# A nanobody against the sporulation protein YabP

The surface that this nanobody covered on YabP, a sporulation protein from *Coprococcus*, joined a stretch of β-strand to a hydrophobic patch around a helical segment near the C-terminus. Lysines and aspartates lay among its nonpolar side chains. Every structure and outcome described here was predicted by computation, and none was measured.

Target sequence: MAEAANKNKPHKLIIDNRNSMSMTGVTKVISIDTDLVLLVTEQGKLKITGKNMQASTLDLDKGILELTGNFNTMVYSGEKEGALSLKSLFK

Starting nanobody, numbered sequentially rather than by an antibody scheme: QLQLVESGGGLVQAGGSMRLSCAASGSIRFHIMGWHRQAPGKQRELVAAIGVGDTDYDDSVKGRFTISRDNTKNTVYLQMNSLKVEDTAVYYCARYSLRSGEWDYWGQGTQVTVSS

Modelled complex:
């Protein structure tokens, strides 16, 4: 039986001292820039702003992302609309 | 400051294949990279883009061109198959900035000429 029906995997976001962040339920990483990170999670699109951000762990098969840096905002947007894609970023 | 250097261009007959390389002076693993091209008298256009786990292609090259990346070498590739005369252009490697919404680092370009 295929695992295509596992759409309700948990998404957790844990922030330690605003300089270490761990996440589950990450389905797509668009880009991890030093001041802006754009992701798709089981709970929608997630935009993270900050300084000196970088990935310490990424495992999309397990849906795990760990970041270090100085985190400022974490904003969820969109619910059931189409997932972010590279084409949607370009004009 | 990131530097990008393209190589691998040259002359090839229509129907042939060619592989372009773009060497980066720093890590590109988590960034969006792209290949653009500019033919004489035309505007520069995005040909292919690669993100962390996603790719996108212009319709004119879909099925013929493949973008790929080797993160251990900080290098992006463009494999071009079934080349047509209309693919003749200077090909540029670039990095996309999410903050500005623009391509903000560019290589010098490498010429690809497809002869009939």
């Amino acid at each position: 039986m295929a695992e295509a029906a596992n759409k309700n995997k948990p998404h957790k976001l844990i922030i330690d001292n605003r300089n270490s962040m761990s996440m589950t339920g990450v389905t797509k990483v668009i880009s991890i820039d030093t001041d802006l990170v754009l992701l798709v999670t089981e709970q929608g699109k997630l935009k993270i702003t900050g300084k000196n951000m970088q990935a310490s762990t990424l495992d999309l098969d397990k849906g795990i992302l760990e970041l270090t840096g100085n985190f400022n905002t974490m904003v969820y947007s969109g619910e059931k609309e189409g997932a972010l894609s590279l084409k949607s970023l370009f004009k | 400051q990131l530097q990008l250097v393209e190589s691998g261009g040259g002359l090839v007959q229509a129907g042939g294949s060619m592989r372009l390389s773009c060497a980066a002076s720093g890590s590109i693993r988590f960034h969006i990279m792209g290949w653009h091209r500019q033919a004489p008298g035309k505007q520069r256009e995005l040909v292919a883009a690669i993100g962390v786990g996603d790719t996108d292609y212009d319709d004119s090259v879909k099925g013929r061109f493949t973008i790929s990346r080797d993160n251990t070498k900080n290098t992006v590739y463009l494999q071009m198959n079934s080349l047509k005369v209309e693919d003749t252009a200077v090909y540029y490697c670039a990095r996309y900035s999410l903050r500005s919404g623009e391509w903000d680092y560019w290589g010098q370009g490498t010429q690809v000429t497809v002869s009939s």

In the starting model, CDR1 lay along target residues Ile30 to Asp33, CDR2 met target Lys28, Val29, Leu86 and Lys87, and CDR3 reached from target Asp35 to Leu89. All three loops and the framework touched target Phe90. Each mutant was made from the current lead, initially this design, and replaced it only by ranking higher.

## G53Q

Binder Gly53, in CDR2, made only glancing contact with target Val29. With glutamine here, the mutant ranked higher and became the current lead. Gln53 rested against target Lys28 and Leu60 and hydrogen-bonded to the backbone of Val29, probably using surface that glycine could not reach.

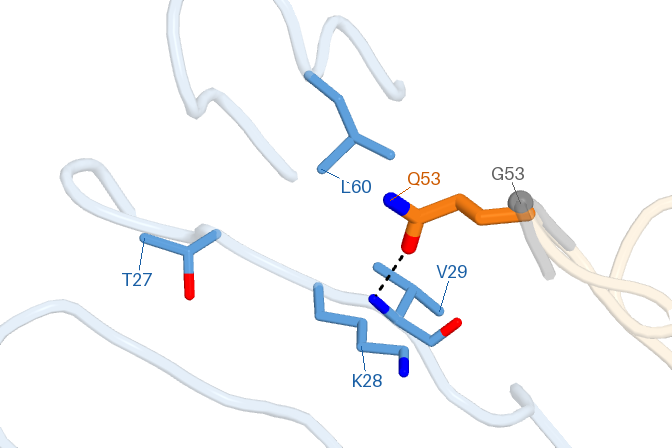
G53Q is shown with the old residue in gray, the new side chain in orange and target Thr27, Lys28, Val29 and Leu60 in blue. Throughout, dashed lines are the polar contacts of just the one model drawn; the text counts only contacts that most of the models share.

## Q53S

Serine next replaced the binder's Gln53, which touched target Lys28, Val29 and Leu60. This mutant ranked lower. Ser53 still hydrogen-bonded to the Val29 backbone but lost the other two neighbors, suggesting that glutamine's advantage lay in its reach and packing.

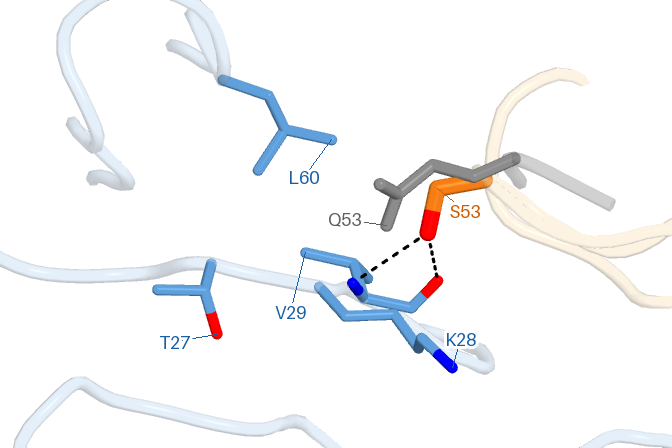
Q53S is shown beside target Thr27, Lys28, Val29 and Leu60.

## F30V

In CDR1, Phe30 hydrogen-bonded through its backbone to target Ser31 and Ile32 and lay against target Ile32, Ala55 and Leu58. Valine left the ranking about the same, so Phe30 stayed. Val30 kept the hydrogen bonds and the Ile32 contact, which implied that the ring's reach to Ala55 and Leu58 added little.

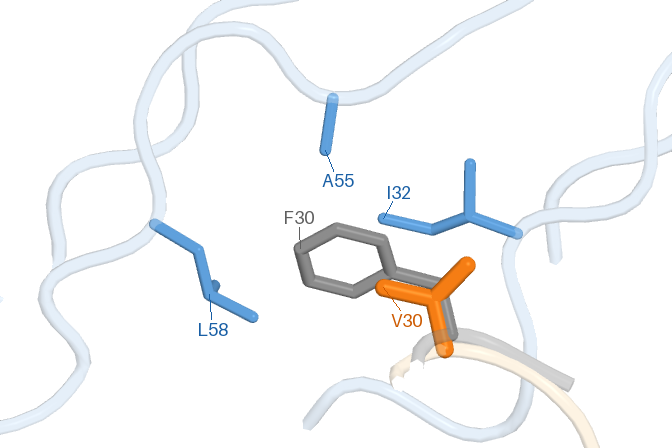
F30V is shown with target Ile32, Ala55 and Leu58.

## D56E

Asp56 of CDR2, which leaned on target Lys87 in the current lead, was lengthened to glutamate. The two designs ranked about level, and the mutation was not kept. Glu56 touched target Leu86 and Phe90 as well as Lys87, but the added contacts brought no evident benefit.

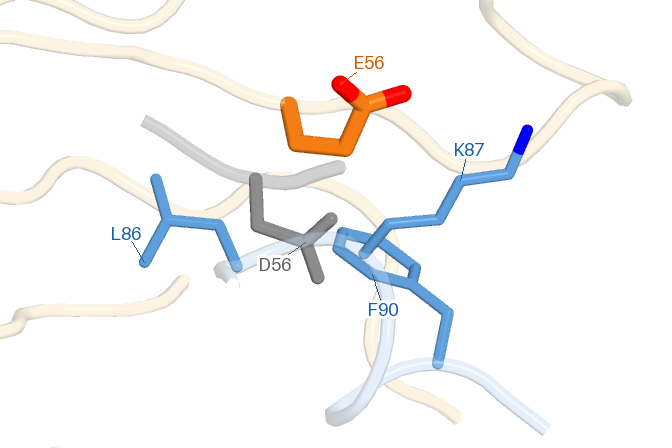
D56E is shown near target Leu86, Lys87 and Phe90.

## V52R

Binder Val52 sat against target Val29. Changing it to arginine produced a mutant that ranked far lower. The nanobody could no longer be placed reliably on the target, so no contacts were available to explain the result. A long, charged side chain may have been hard to fit into a small nonpolar site.

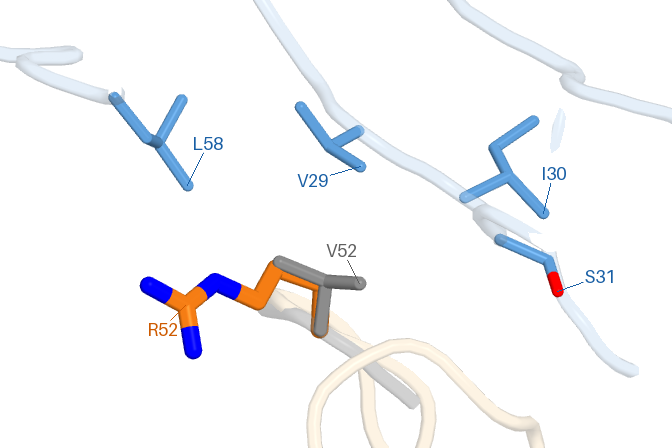
V52R is shown with target Val29, Ile30, Ser31 and Leu58.

## R99F

Arg99 in CDR3 formed a salt bridge with target Asp35. The phenylalanine mutant ranked far lower. Its ring still touched Asp35 but could not pair with the charge. Other contacts shifted too: binder Tyr57 gained a hydrogen bond to target Lys87, while binder Tyr96 lost its bond to target Leu89 and its contact with Phe90. The salt bridge may have helped hold CDR3 in position.

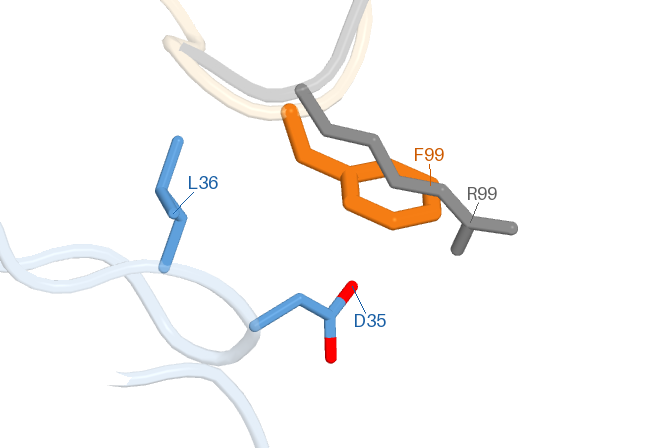
R99F is shown beside target Asp35 and Leu36.

## L98R

Binder Leu98 nestled among target Ser31, Asp33, Leu36, Leu38 and Leu89, its backbone hydrogen-bonded to Asp33. Arginine in its place ranked lower. Of those partners, Arg98 retained only Leu38, and it reached instead to target Leu84, bonding to the backbone there. The leucine-rich site apparently suited a compact hydrophobic residue better than a charged one.

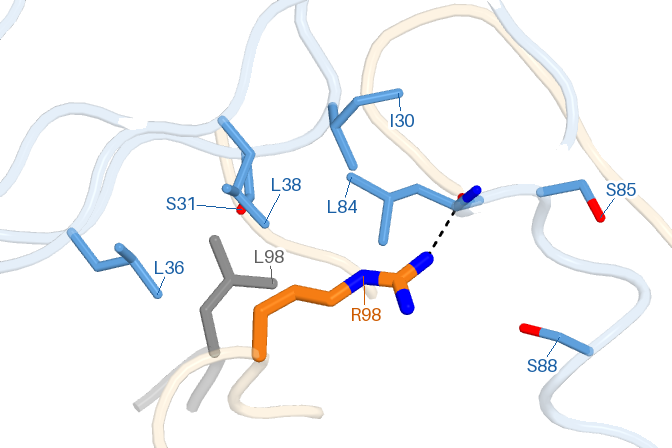
L98R is shown among target Ile30, Ser31, Leu36, Leu38, Leu84, Ser85 and Ser88.

## Y96N

Tyr96 of CDR3 lay against target Leu89 and Phe90 and hydrogen-bonded to the Leu89 backbone. Exchanging it for asparagine lowered the ranking. Asn96 only grazed Leu89, and binder Ile32 lost contact with target Ser31 and Phe90. Although asparagine can form hydrogen bonds, it was probably too short to replace either the hydroxyl or the ring.

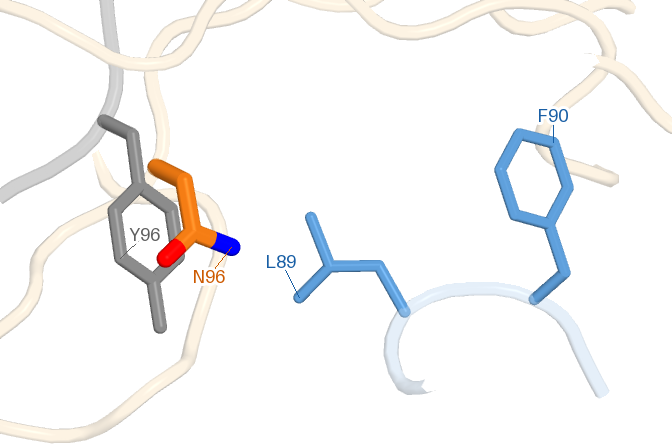
Y96N is shown with target Leu89 and Phe90.

## D54I

In CDR2, Asp54 formed a salt bridge with target Lys28 and touched Leu86. The isoleucine mutant ranked below the current lead. Ile54 met target Ile30, Leu84, Ser85 and Leu86, and binder Val52 and Gln53 gained backbone hydrogen bonds to the target strand. These gains seemingly failed to make up for the lost charge pair.

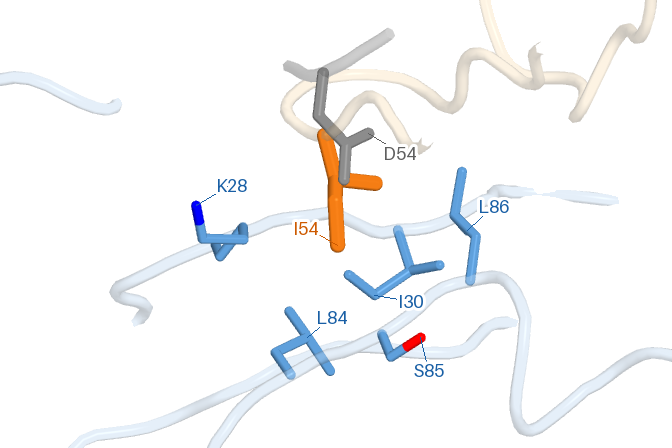
D54I is shown among target Lys28, Ile30, Leu84, Ser85 and Leu86.

## D54R

Arginine reversed the charge of the same binder aspartate, the partner of target Lys28. This mutant ranked far lower, and its modelled placement was too uncertain to yield contacts. Repulsion from Lys28 was a plausible cause, consistent with the milder penalty for neutral isoleucine.

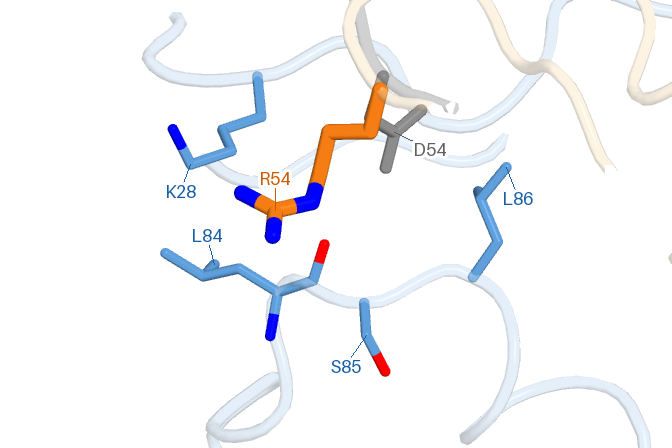
D54R is shown with target Lys28, Leu84, Ser85 and Leu86.

## G51S

Binder Gly51 lightly brushed target Ile30 and Leu86. With serine there, the design ranked lower. Ser51 made fuller contact with both, so lost packing did not explain the result. A hydroxyl may have been unwelcome between nonpolar side chains, or the loop may have needed glycine's backbone freedom.

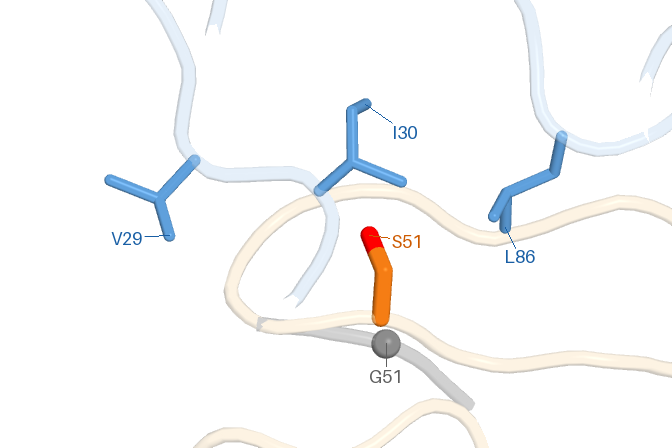
G51S is shown near target Val29, Ile30 and Leu86.

## G51F

Phenylalanine was then tried at binder Gly51, on the fringe of target Ile30 and Leu86. The mutant ranked far lower, and no dependable arrangement of the complex emerged. Since both a small polar and a large nonpolar replacement had fared poorly, limited room or backbone geometry seemed likelier than polarity alone.

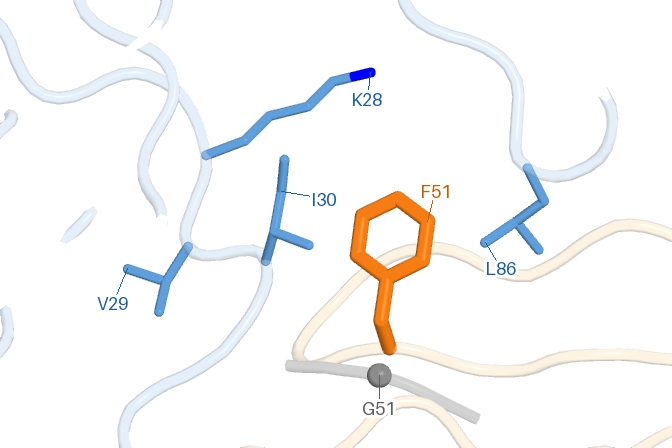
G51F is shown with target Lys28, Val29, Ile30 and Leu86.

## D54E

Binder Asp54, paired with target Lys28 and touching Leu86, was extended by one methylene to glutamate. The mutant ranked higher, making G53Q/D54E the current lead. Glu54 preserved both interactions, added contact with target Ser85 and hydrogen-bonded to the Leu86 backbone. The extra length apparently let it engage this segment without giving up the lysine.

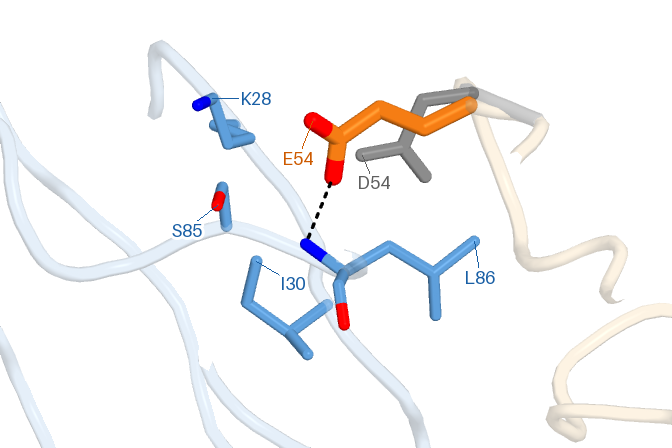
D54E is shown beside target Lys28, Ile30, Ser85 and Leu86.

## S97R

Ser97 in CDR3 had only marginal contact with target Asp33. Arginine here ranked higher, and the current lead became G53Q/D54E/S97R. Arg97 formed a salt bridge with target Asp35, already the partner of binder Arg99. A little-used position had probably become a better electrostatic match for this acidic patch.

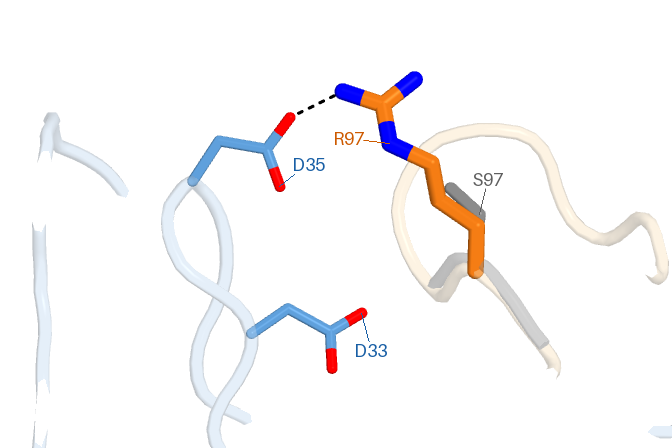
S97R is shown with target Asp33 and Asp35.

## E54D

Binder Glu54, which engaged target Lys28, Ser85 and Leu86, was returned to aspartate. The reversion ranked lower. Asp54 kept the salt bridge and still touched Leu86, but lost the Ser85 contact and the hydrogen bond to the Leu86 backbone. Length therefore seemed to matter with Arg97 present as well.

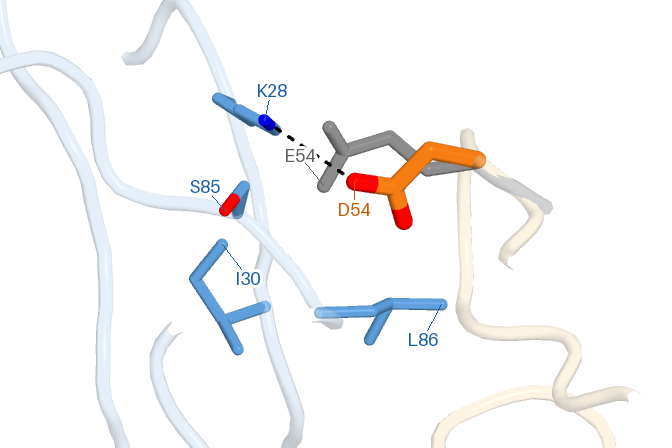
E54D is shown beside target Lys28, Ile30, Ser85 and Leu86.

## Y96G

Mutation to glycine removed the side chain with which binder Tyr96 met target Leu89 and Phe90. The resulting design ranked lower. Gly96 scarcely reached target Asp33 and Phe90, and binder Leu46 and Ala49 shifted from Phe90 to target Lys87 and Leu86, respectively. As with asparagine, the changes suggested that tyrosine helped seat the hydrophobic patch against the nanobody.

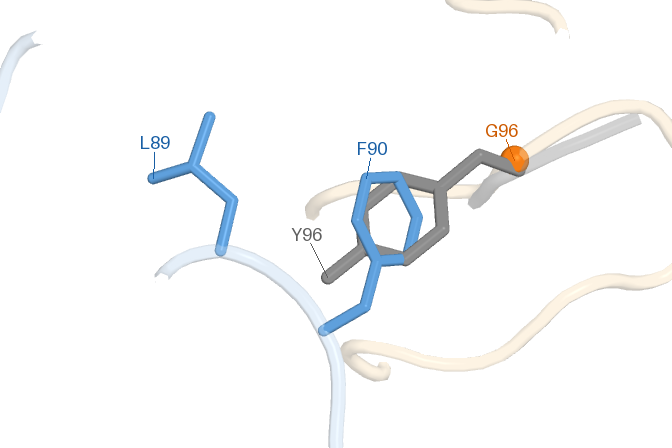
Y96G is shown with target Leu89 and Phe90.

## G53Q/D54E/S97R

The best design overall carried G53Q/D54E/S97R. It ranked far higher than the starting nanobody, and its interface was predicted with confidence.

Final sequence: QLQLVESGGGLVQAGGSMRLSCAASGSIRFHIMGWHRQAPGKQRELVAAIGVQETDYDDSVKGRFTISRDNTKNTVYLQMNSLKVEDTAVYYCARYRLRSGEWDYWGQGTQVTVSS

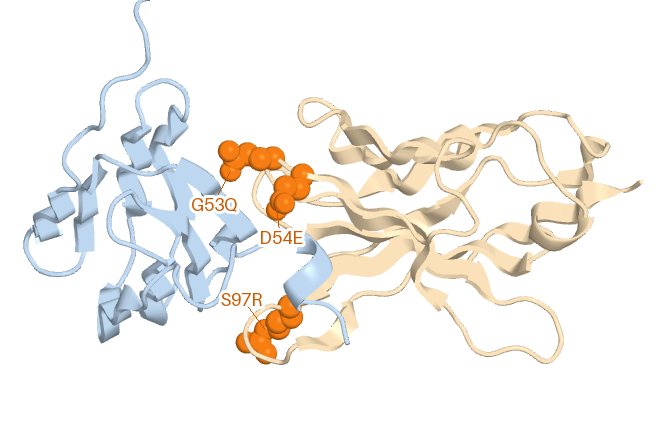
The whole final complex is shown with the target in pale blue, the binder in pale orange and the side chains that differ from the start as orange spheres.

## What the predictions favored against YabP

The predictions favored complementary charges around a hydrophobic center. In CDR2, they preferred an acid at position 54 facing target Lys28, glutamate more than aspartate, and a glutamine at 53 long enough to reach target Leu60. In CDR3, they preferred arginines at 97 and 99 facing target Asp35. Binder Leu98 suited the target's cluster of leucines, and binder Tyr96 supplied a ring and a hydrogen bond at target Leu89 and Phe90.

Binder position 30 tolerated valine, with its backbone hydrogen bonds intact, and position 56 accepted either acid. The changes to avoid, on this computed evidence, were adding a side chain at binder Gly51, putting arginine at Val52 or Leu98, shrinking Tyr96, removing the charge at 54 or 99, and reversing it at 54. Extra contacts alone did not ensure a higher rank: each retained mutation added a hydrogen bond or salt bridge while preserving the charge pairing that its position already had, if any.